Q: The target is a phosphoesterase from Oenococcus oeni: MQPDLLVFGGDLISGPMPLETLDLIYDLKSKYRTASVLGNNDQDIIDSYENKKLSLSNKAQEQIKWVTRLLNEKQILDLKDMPININVGKYFFCHAIADDNRTIFTQKTRISNIKQLFLEVISPFIICGHTHLQFKLKIGSQQIINAGSVGMPFSDKKGAQWLWIENNNFQFRRTLFDEDIAIKNMKNSDFPFVNQFIEEYVKNTVKVRTGYKILRRLEENNRLRK

The starting minibinder is: SLSTLDLSDDDRDRIVALALNAWPVGSKRARVEWTDPDGEERTASVDFGSGAVESNSDEDKRALAAVLAAIVGADRSSSR

This is the structural model for those sequences.
Amino acid sequence: MQPDLLVFGGDLISGPMPLETLDLIYDLKSKYRTASVLGNNDQDIIDSYENKKLSLSNKAQEQIKWVTRLLNEKQILDLKDMPININVGKYFFCHAIADDNRTIFTQKTRISNIKQLFLEVISPFIICGHTHLQFKLKIGSQQIINAGSVGMPFSDKKGAQWLWIENNNFQFRRTLFDEDIAIKNMKNSDFPFVNQFIEEYVKNTVKVRTGYKILRRLEENNRLRK
Amino acid sequence: SLSTLDLSDDDRDRIVALALNAWPVGSKRARVEWTDPDGEERTASVDFGSGAVESNSDEDKRALAAVLAAIVGADRSSSR
């Protein structure tokens, strides 16, 4: 059973193995029909390449700049061609919310606020990511489904998180991989703060409760700035 | 552009959606776990070296192995 479409939900090449990830993405594009949406990390890489100011911590800026230095102009242009959102039949795909790739919401966000974030979307199914939490949420006649994260899931169980969609059924799937091999490959990279990354996201995982605490704080800070 | 993509409500449209965030490239084996629409716990495993696939489902094991390989990557290529 092969997928009819493979959708990349953004943040394609963050982390210690950006070129290896691009090679896999290009290989997948040769084998499957694909679509992509632009994530906030992808935008930060583009901005870094164009020497724009990054609104990130010093650690995060160093990591983004490291990834950017590995890329050529064609790879940057490929990132720039990714849309913020796409419609595919009855499915609407975006990274975060309908019209930007940075705004945070969770299933604990007030329903009226969530409706505003997708006001112009008529599709019955909305697929997003960004917050690294898998969830399904019913809002009126629509469903919002978060696919989670492959490399940095907020989860009580280890494994790469992804979404299988088949005839209006949304299956949260989790892939266990060779952690020792992944750690060895990452340690062989020059990725800034790679040992901290391995400890936080590969040897351990951010638990759901911790993830919510982080996201609720970030969501509240965004509102206060308005 | 997606203007040429023809997915219909009456077909069994099979879509994989994923947000990557630091993809853990290089695995030699992978195991997928999920709950199917009937509530049954499912698993599938692939060995990328031998191509062996094992599953507790009647689903096409080779198609599932290709998706698993795509999601966590093969164990080589960039070392050339």
């Amino acid at each position: 059973m092969q997928p009819d479409l493979l959708v990349f939900g953004g943040d394609l090449i963050s982390g210690p193995m950006p070129l290896e990830t691009l090679d896999l993405i290009y290989d997948l594009k040769s084998k499957y029909r694909t679509a992509s949406v632009l994530g906030n990390n992808d935008q930060d890489i583009i901005d870094s390449y164009e020497n724009k100011k990054l609104s990130l911590s010093n650690k995060a800026q160093e990591q983004i700049k490291w990834v950017t230095r590995l890329l050529n102009e064609k790879q940057i242009l490929d990132l720039k061609d990714m849309p913020i959102n796409i419609n595919v039949g009855k499915y609407f795909f975006c990274h975060a919310i309908a019209d930007d790739n940075r705004t945070i919401f969770t299933q604990k966000t007030r329903i009226s606020n969530i409706k505003q974030l997708f006001l112009e979307v008529i599709s019955p199914f909305i697929i997003c990511g960004h917050t690294h939490l898998q969830f399904k949420l019913k809002i009126g006649s629509q469903q919002i489904i978060n696919a989670g994260s492959v490399g940095m899931p907020f989860s009580d169980k280890k494994g790469a998180q992804w979404l299988w969609i088949e005839n209006n059924n949304f299956q949260f799937r989790r892939t266990l991989f060779d952690e020792d091999i992944a750690i060895k490959n990452m340690k062989n990279s020059d990725f800034p703060f790679v040992n901290q990354f391995i400890e936080e996201y590969v040897k351990n995982t951010v638990k759901v409760r911790t993830g919510y605490k982080i996201l609720r704080r970030l969501e509240e800070n965004n509102r206060l700035r308005k | 552009s997606l203007s040429t993509l023809d997915l219909s409500d009456d077909d069994r449209d099979r879509i994989v959606a994923l947000a990557l965030n630091a993809w853990p490239v290089g695995s030699k084996r992978a195991r997928v776990e999920w709950t199917d629409p009937d509530g049954e716990e499912r698993t599938a495993s692939v060995d990328f070296g031998s191509g062996a696939v094992e599953s507790n489902s009647d689903e096409d094991k080779r198609a599932l192995a290709a998706v698993l390989a795509a999601i966590v990557g093969a164990d080589r290529s960039s070392s050339r």

A: Every structure and outcome here is a computer prediction, not a measurement.

Q: What does Ser1→Met do? This binder serine has no steady target contact.

A: Predicted stability is essentially unchanged, so the starting design remains the baseline. The methionine only grazes the target's Asn85.

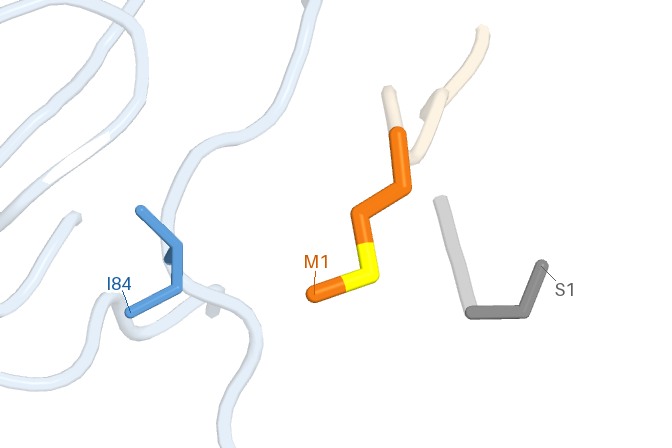
Ser1→Met near target Ile84, with the old binder overlaid on the new pose, the old side chain gray, the new one orange and target residues blue. Throughout, dashed lines are the polar contacts of just the one model drawn; the text counts only contacts that most of the models share.

Q: And Ser3→Leu, in the binder's first strand, where the serine also lacks a lasting contact?

A: The calculation has no preference. Leucine finds no steady partner either, and binder Ala63 loses touch with target Gln2.

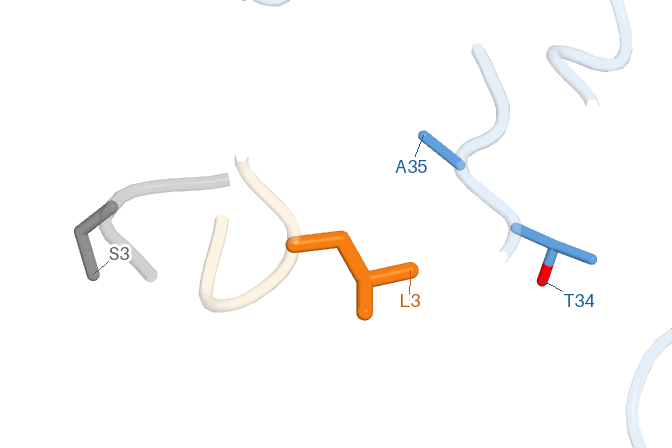
Ser3→Leu near target Thr34 and Ala35, with the old binder overlaid on the new pose.

Q: What about Leu20→Phe/Glu33→Thr? The loop leucine packs against target Leu12 and Ile25, while the strand glutamate makes backbone hydrogen bonds and a salt bridge with target Arg174.

A: The pair is neither favored nor disfavored, and is not kept. Phe20 adds target Phe8 and Val150 to its packing, while Thr33 trades the salt bridge for a hydrogen bond. A gain may offset a loss, but this mutant cannot separate them.

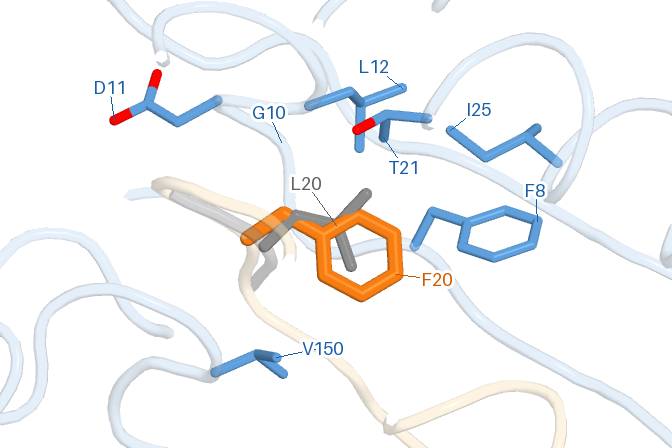
Leu20→Phe among target Phe8, Leu12, Ile25 and Val150.

Q: Does Glu40→Arg matter? The glutamate, in the binder's fourth strand, has no steady contact.

A: The prediction hardly moves. Arginine also stays clear of the target, which probably explains why reversing the charge does so little.

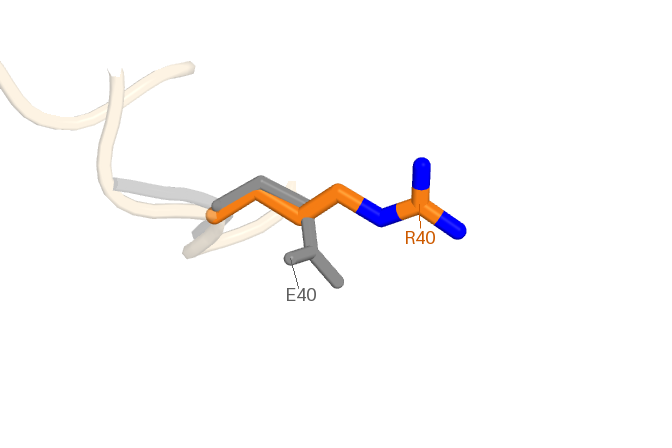
Glu40→Arg, with no target residue close enough to draw.

Q: How does Trp34→Gly fare? This third-strand tryptophan hydrogen-bonds to target Gln171 and lies against target Arg173.

A: It is predicted to destabilize the complex severely and is dropped. The model cannot place this binder with confidence, so its contacts are unknown. Glycine removes a broad packing surface and is a poor strand former, and either could contribute.

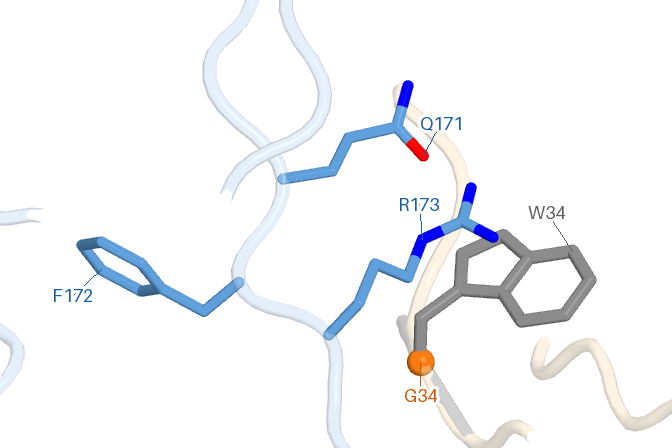
Trp34→Gly beside target Gln171, Phe172 and Arg173.

Q: And Trp23→Gln? This loop tryptophan rests on the target's Thr21, Leu24 and Val150.

A: The calculation favors it, and it becomes the baseline. Glutamine only brushes those residues and target Gly151, while binder Asn21 gains packing against target Ser149. The contacts don't readily explain the gain, though a slimmer side chain may let the loop settle better.

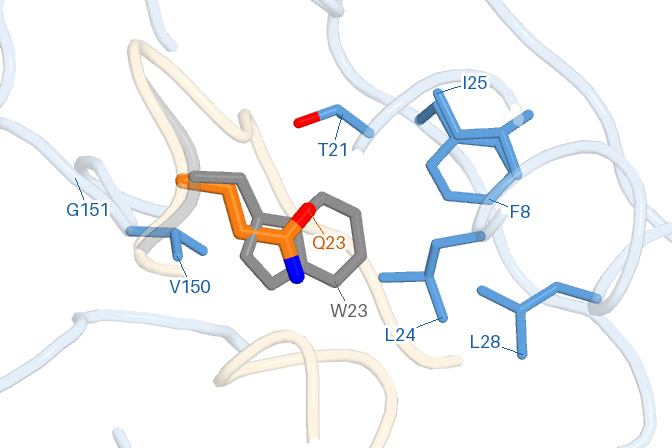
Trp23→Gln near target Thr21, Leu24, Val150 and Gly151.

Q: What happens with Glu33→Val, at the glutamate that bridges to target Arg174?

A: This edit is disfavored, so Glu33 stays. Valine keeps the backbone pairing but offers the arginine no polar group, and binder Pro37 loses contact with target Asn169. Since the threonine mutant kept a hydrogen bond and held level, a polar partner seems useful here, although that mutant also carried Phe20.

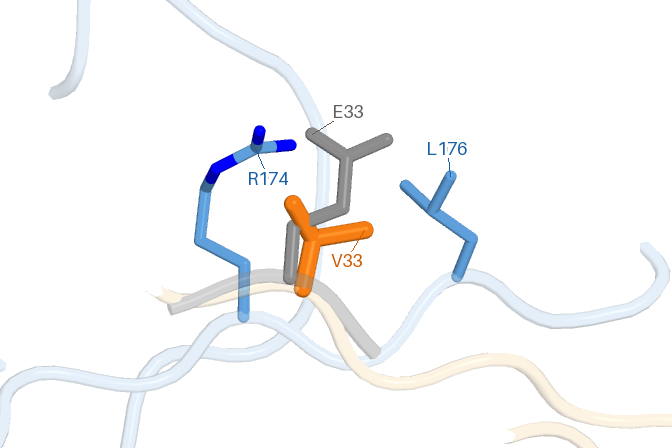
Glu33→Val beside target Arg174 and Leu176.

Q: What of Ala19→Gln? The loop alanine makes only a backbone hydrogen bond, with target Val150.

A: Glutamine is predicted to stabilize the complex and joins Gln23 in the baseline. It keeps that bond, packs against target His95 and Gly129, and hydrogen-bonds to the backbone of target His130. Binder Asn21 loses a backbone bond with target Met152, but the longer amide side chain probably compensates by reaching a polar recess that alanine leaves empty.

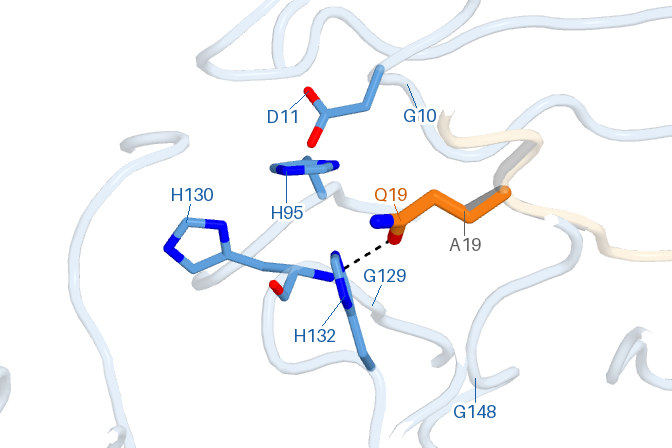
Ala19→Gln among target Asp11, His95, Gly129 and His130.

Q: How about Arg31→Lys/Glu33→Pro? The binder's Arg31 pairs through its backbone with target Leu176, as Glu33 does with target Arg174 alongside its salt bridge.

A: The calculation strongly disfavors this mutant, leaving the baseline as it is. Lys31 keeps its pairing, but Pro33 loses both links to the arginine and merely packs against target Leu176. Proline has no backbone NH to donate, making it the likelier cause, though the edits are not tested separately.

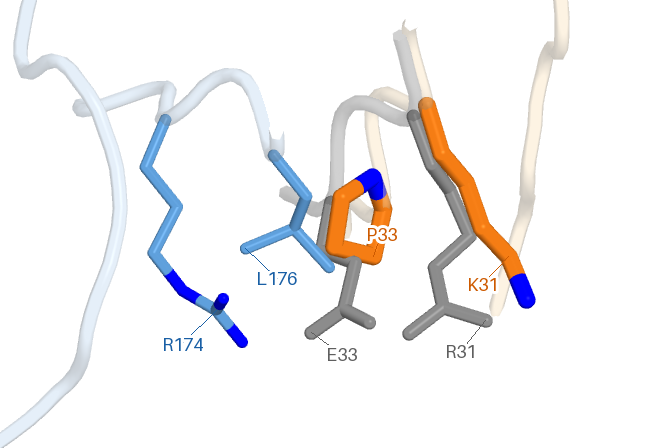
Arg31→Lys/Glu33→Pro beside target Arg174 and Leu176.

Q: And Ala22→Gly, where the binder's alanine touches target Met152 and Phe197?

A: Predicted stability stays about level, and alanine is retained. Glycine gives up that packing but makes a backbone hydrogen bond with target Ser14. Neighboring contacts shift too, so losses and gains may roughly cancel.

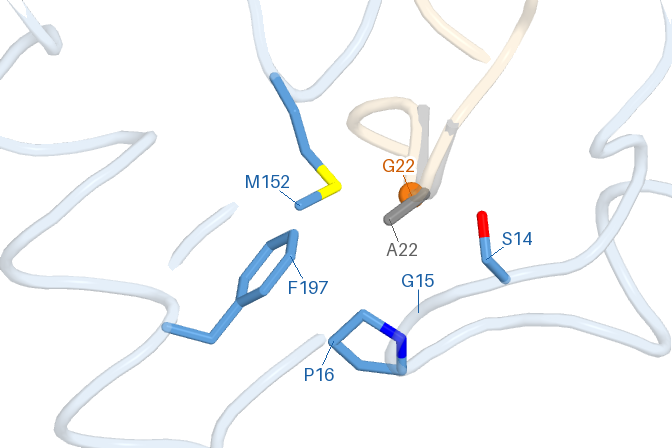
Ala22→Gly near target Ser14, Met152 and Phe197.

Q: What does Pro24→Ile/Ser27→Lys do? In this binder loop, the proline packs against target Phe177, and the serine hydrogen-bonds to the backbone of target Asp178.

A: A large destabilization is predicted, and both edits are discarded. Ile24 instead meets target Ala182, Met186 and Val202, while Lys27 lies against target Phe177 without the serine's bond. Losing proline's rigidity, that polar anchor or both could reshape the loop, and the new hydrophobic contacts apparently cannot compensate.

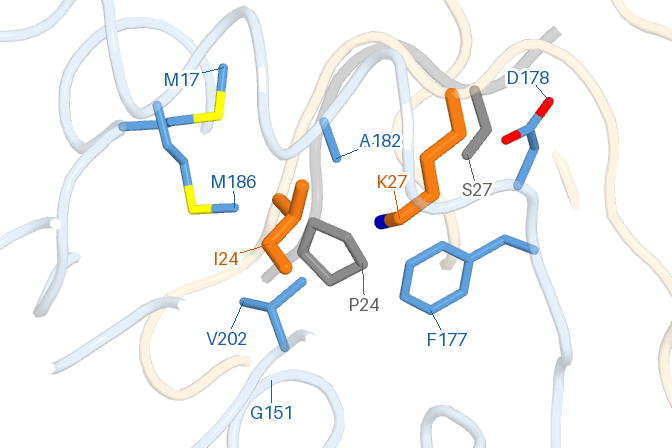
Pro24→Ile/Ser27→Lys near target Phe177, Asp178, Ala182, Met186 and Val202.

Q: What about Glu59→Asp? In the baseline, this loop glutamate forms a salt bridge with target Arg173.

A: The calculation treats the two alike, so glutamate stays. Aspartate preserves the bridge, which likely explains the tolerance, although it sits near the like charge of target Glu166.

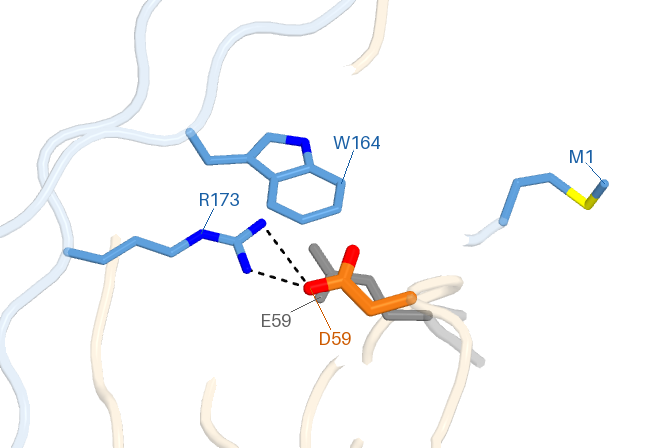
Glu59→Asp near target Met1, Trp164 and Arg173.

Q: And Leu20→Phe/Val25→Phe? The binder's Leu20 now contacts target Phe8, Leu12, Ile25 and Val150. Its Val25 touches target Met17 and Glu20, with a backbone hydrogen bond to target Asn185.

A: Together they are predicted to stabilize the complex, and both enter the baseline. Each ring keeps the old contacts and adds the target's Thr21 and Leu24, plausibly covering that helix face more fully. Binder Asn21 gains backbone bonds with target Ser14 and Gly15, though it loses a hydrogen bond to target Asp11. Neither edit earns sole credit, since Phe20's earlier, neutral appearance involves a different partner edit and baseline.

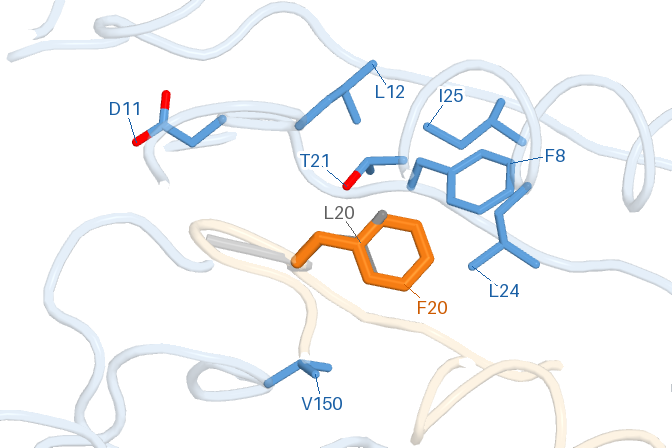
Leu20→Phe among target Phe8, Leu12, Thr21, Leu24, Ile25 and Val150.

Q: How does Leu64→Ile fare? This leucine in the binder's helix only skims target Arg173.

A: It makes no appreciable difference to the prediction and is not adopted. Isoleucine has no steady target contact, suggesting that the original touch matters little.

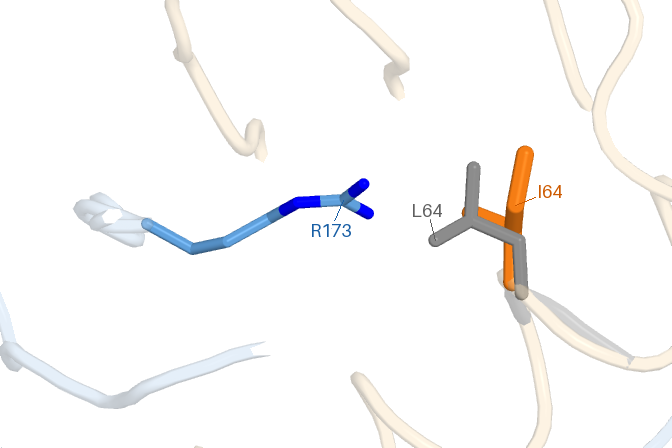
Leu64→Ile near target Arg173.

Q: And Ser1→Gly, at a binder serine that still has no steady contact?

A: The calculation is indifferent, and serine stays. Glycine finds no partner, although binder Asp10 picks up contact with target Gly89. As with methionine, the chain's tip seems too peripheral to matter.

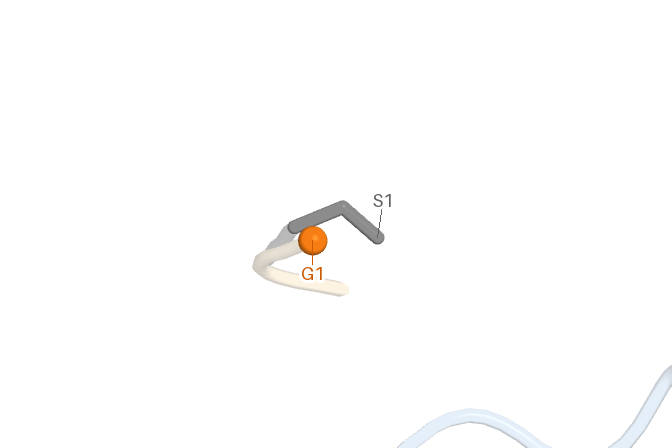
Ser1→Gly, with no target residue close enough to draw.

Q: Which design comes out best overall?

A: The one carrying Ala19→Gln/Leu20→Phe/Trp23→Gln/Val25→Phe, which the calculation strongly favors over the start, with a confidently modelled interface.

Its sequence is: SLSTLDLSDDDRDRIVALQFNAQPFGSKRARVEWTDPDGEERTASVDFGSGAVESNSDEDKRALAAVLAAIVGADRSSSR

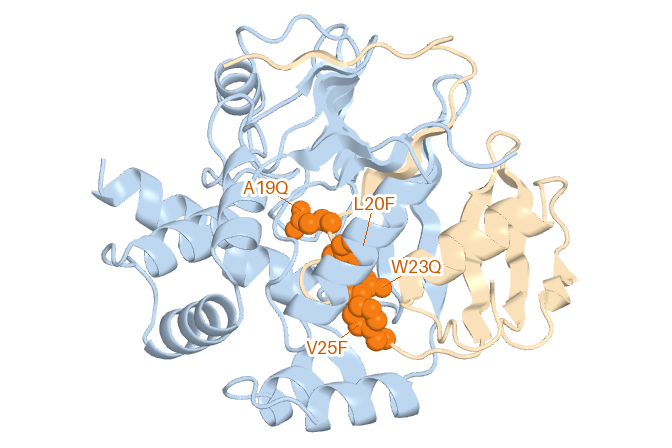
The whole final complex, with the target pale blue, the binder pale orange and the side chains that differ from the start as orange spheres.

Q: So what does this target want from a binder?

A: The predictions favor a framework of backbone pairing. Binder residues 14 to 18 run between the target's strands around Val7 and Leu163, with hydrophobic Ile15, Val16 and Leu18 packing alongside, though none of these is varied here. Binder residues 31 and 33 pair with target Leu176 and Arg174. That strand does best with a polar partner for the arginine at 33, such as glutamate, and with Trp34 against target Arg173.

All the gains come from the loop between those binder strands. The calculation prefers glutamine at 19, reaching the backbone of target His130, and glutamine over tryptophan at 23. It also favors phenylalanines at 20 and 25 together, against the target's Thr21 and Leu24.

The predictions argue against glycine at binder position 34, valine and probably proline at 33, and replacing Pro24 and Ser27 together with isoleucine and lysine. The edits tried at binder positions 1, 3, 22, 40, 59 and 64 offer little either way.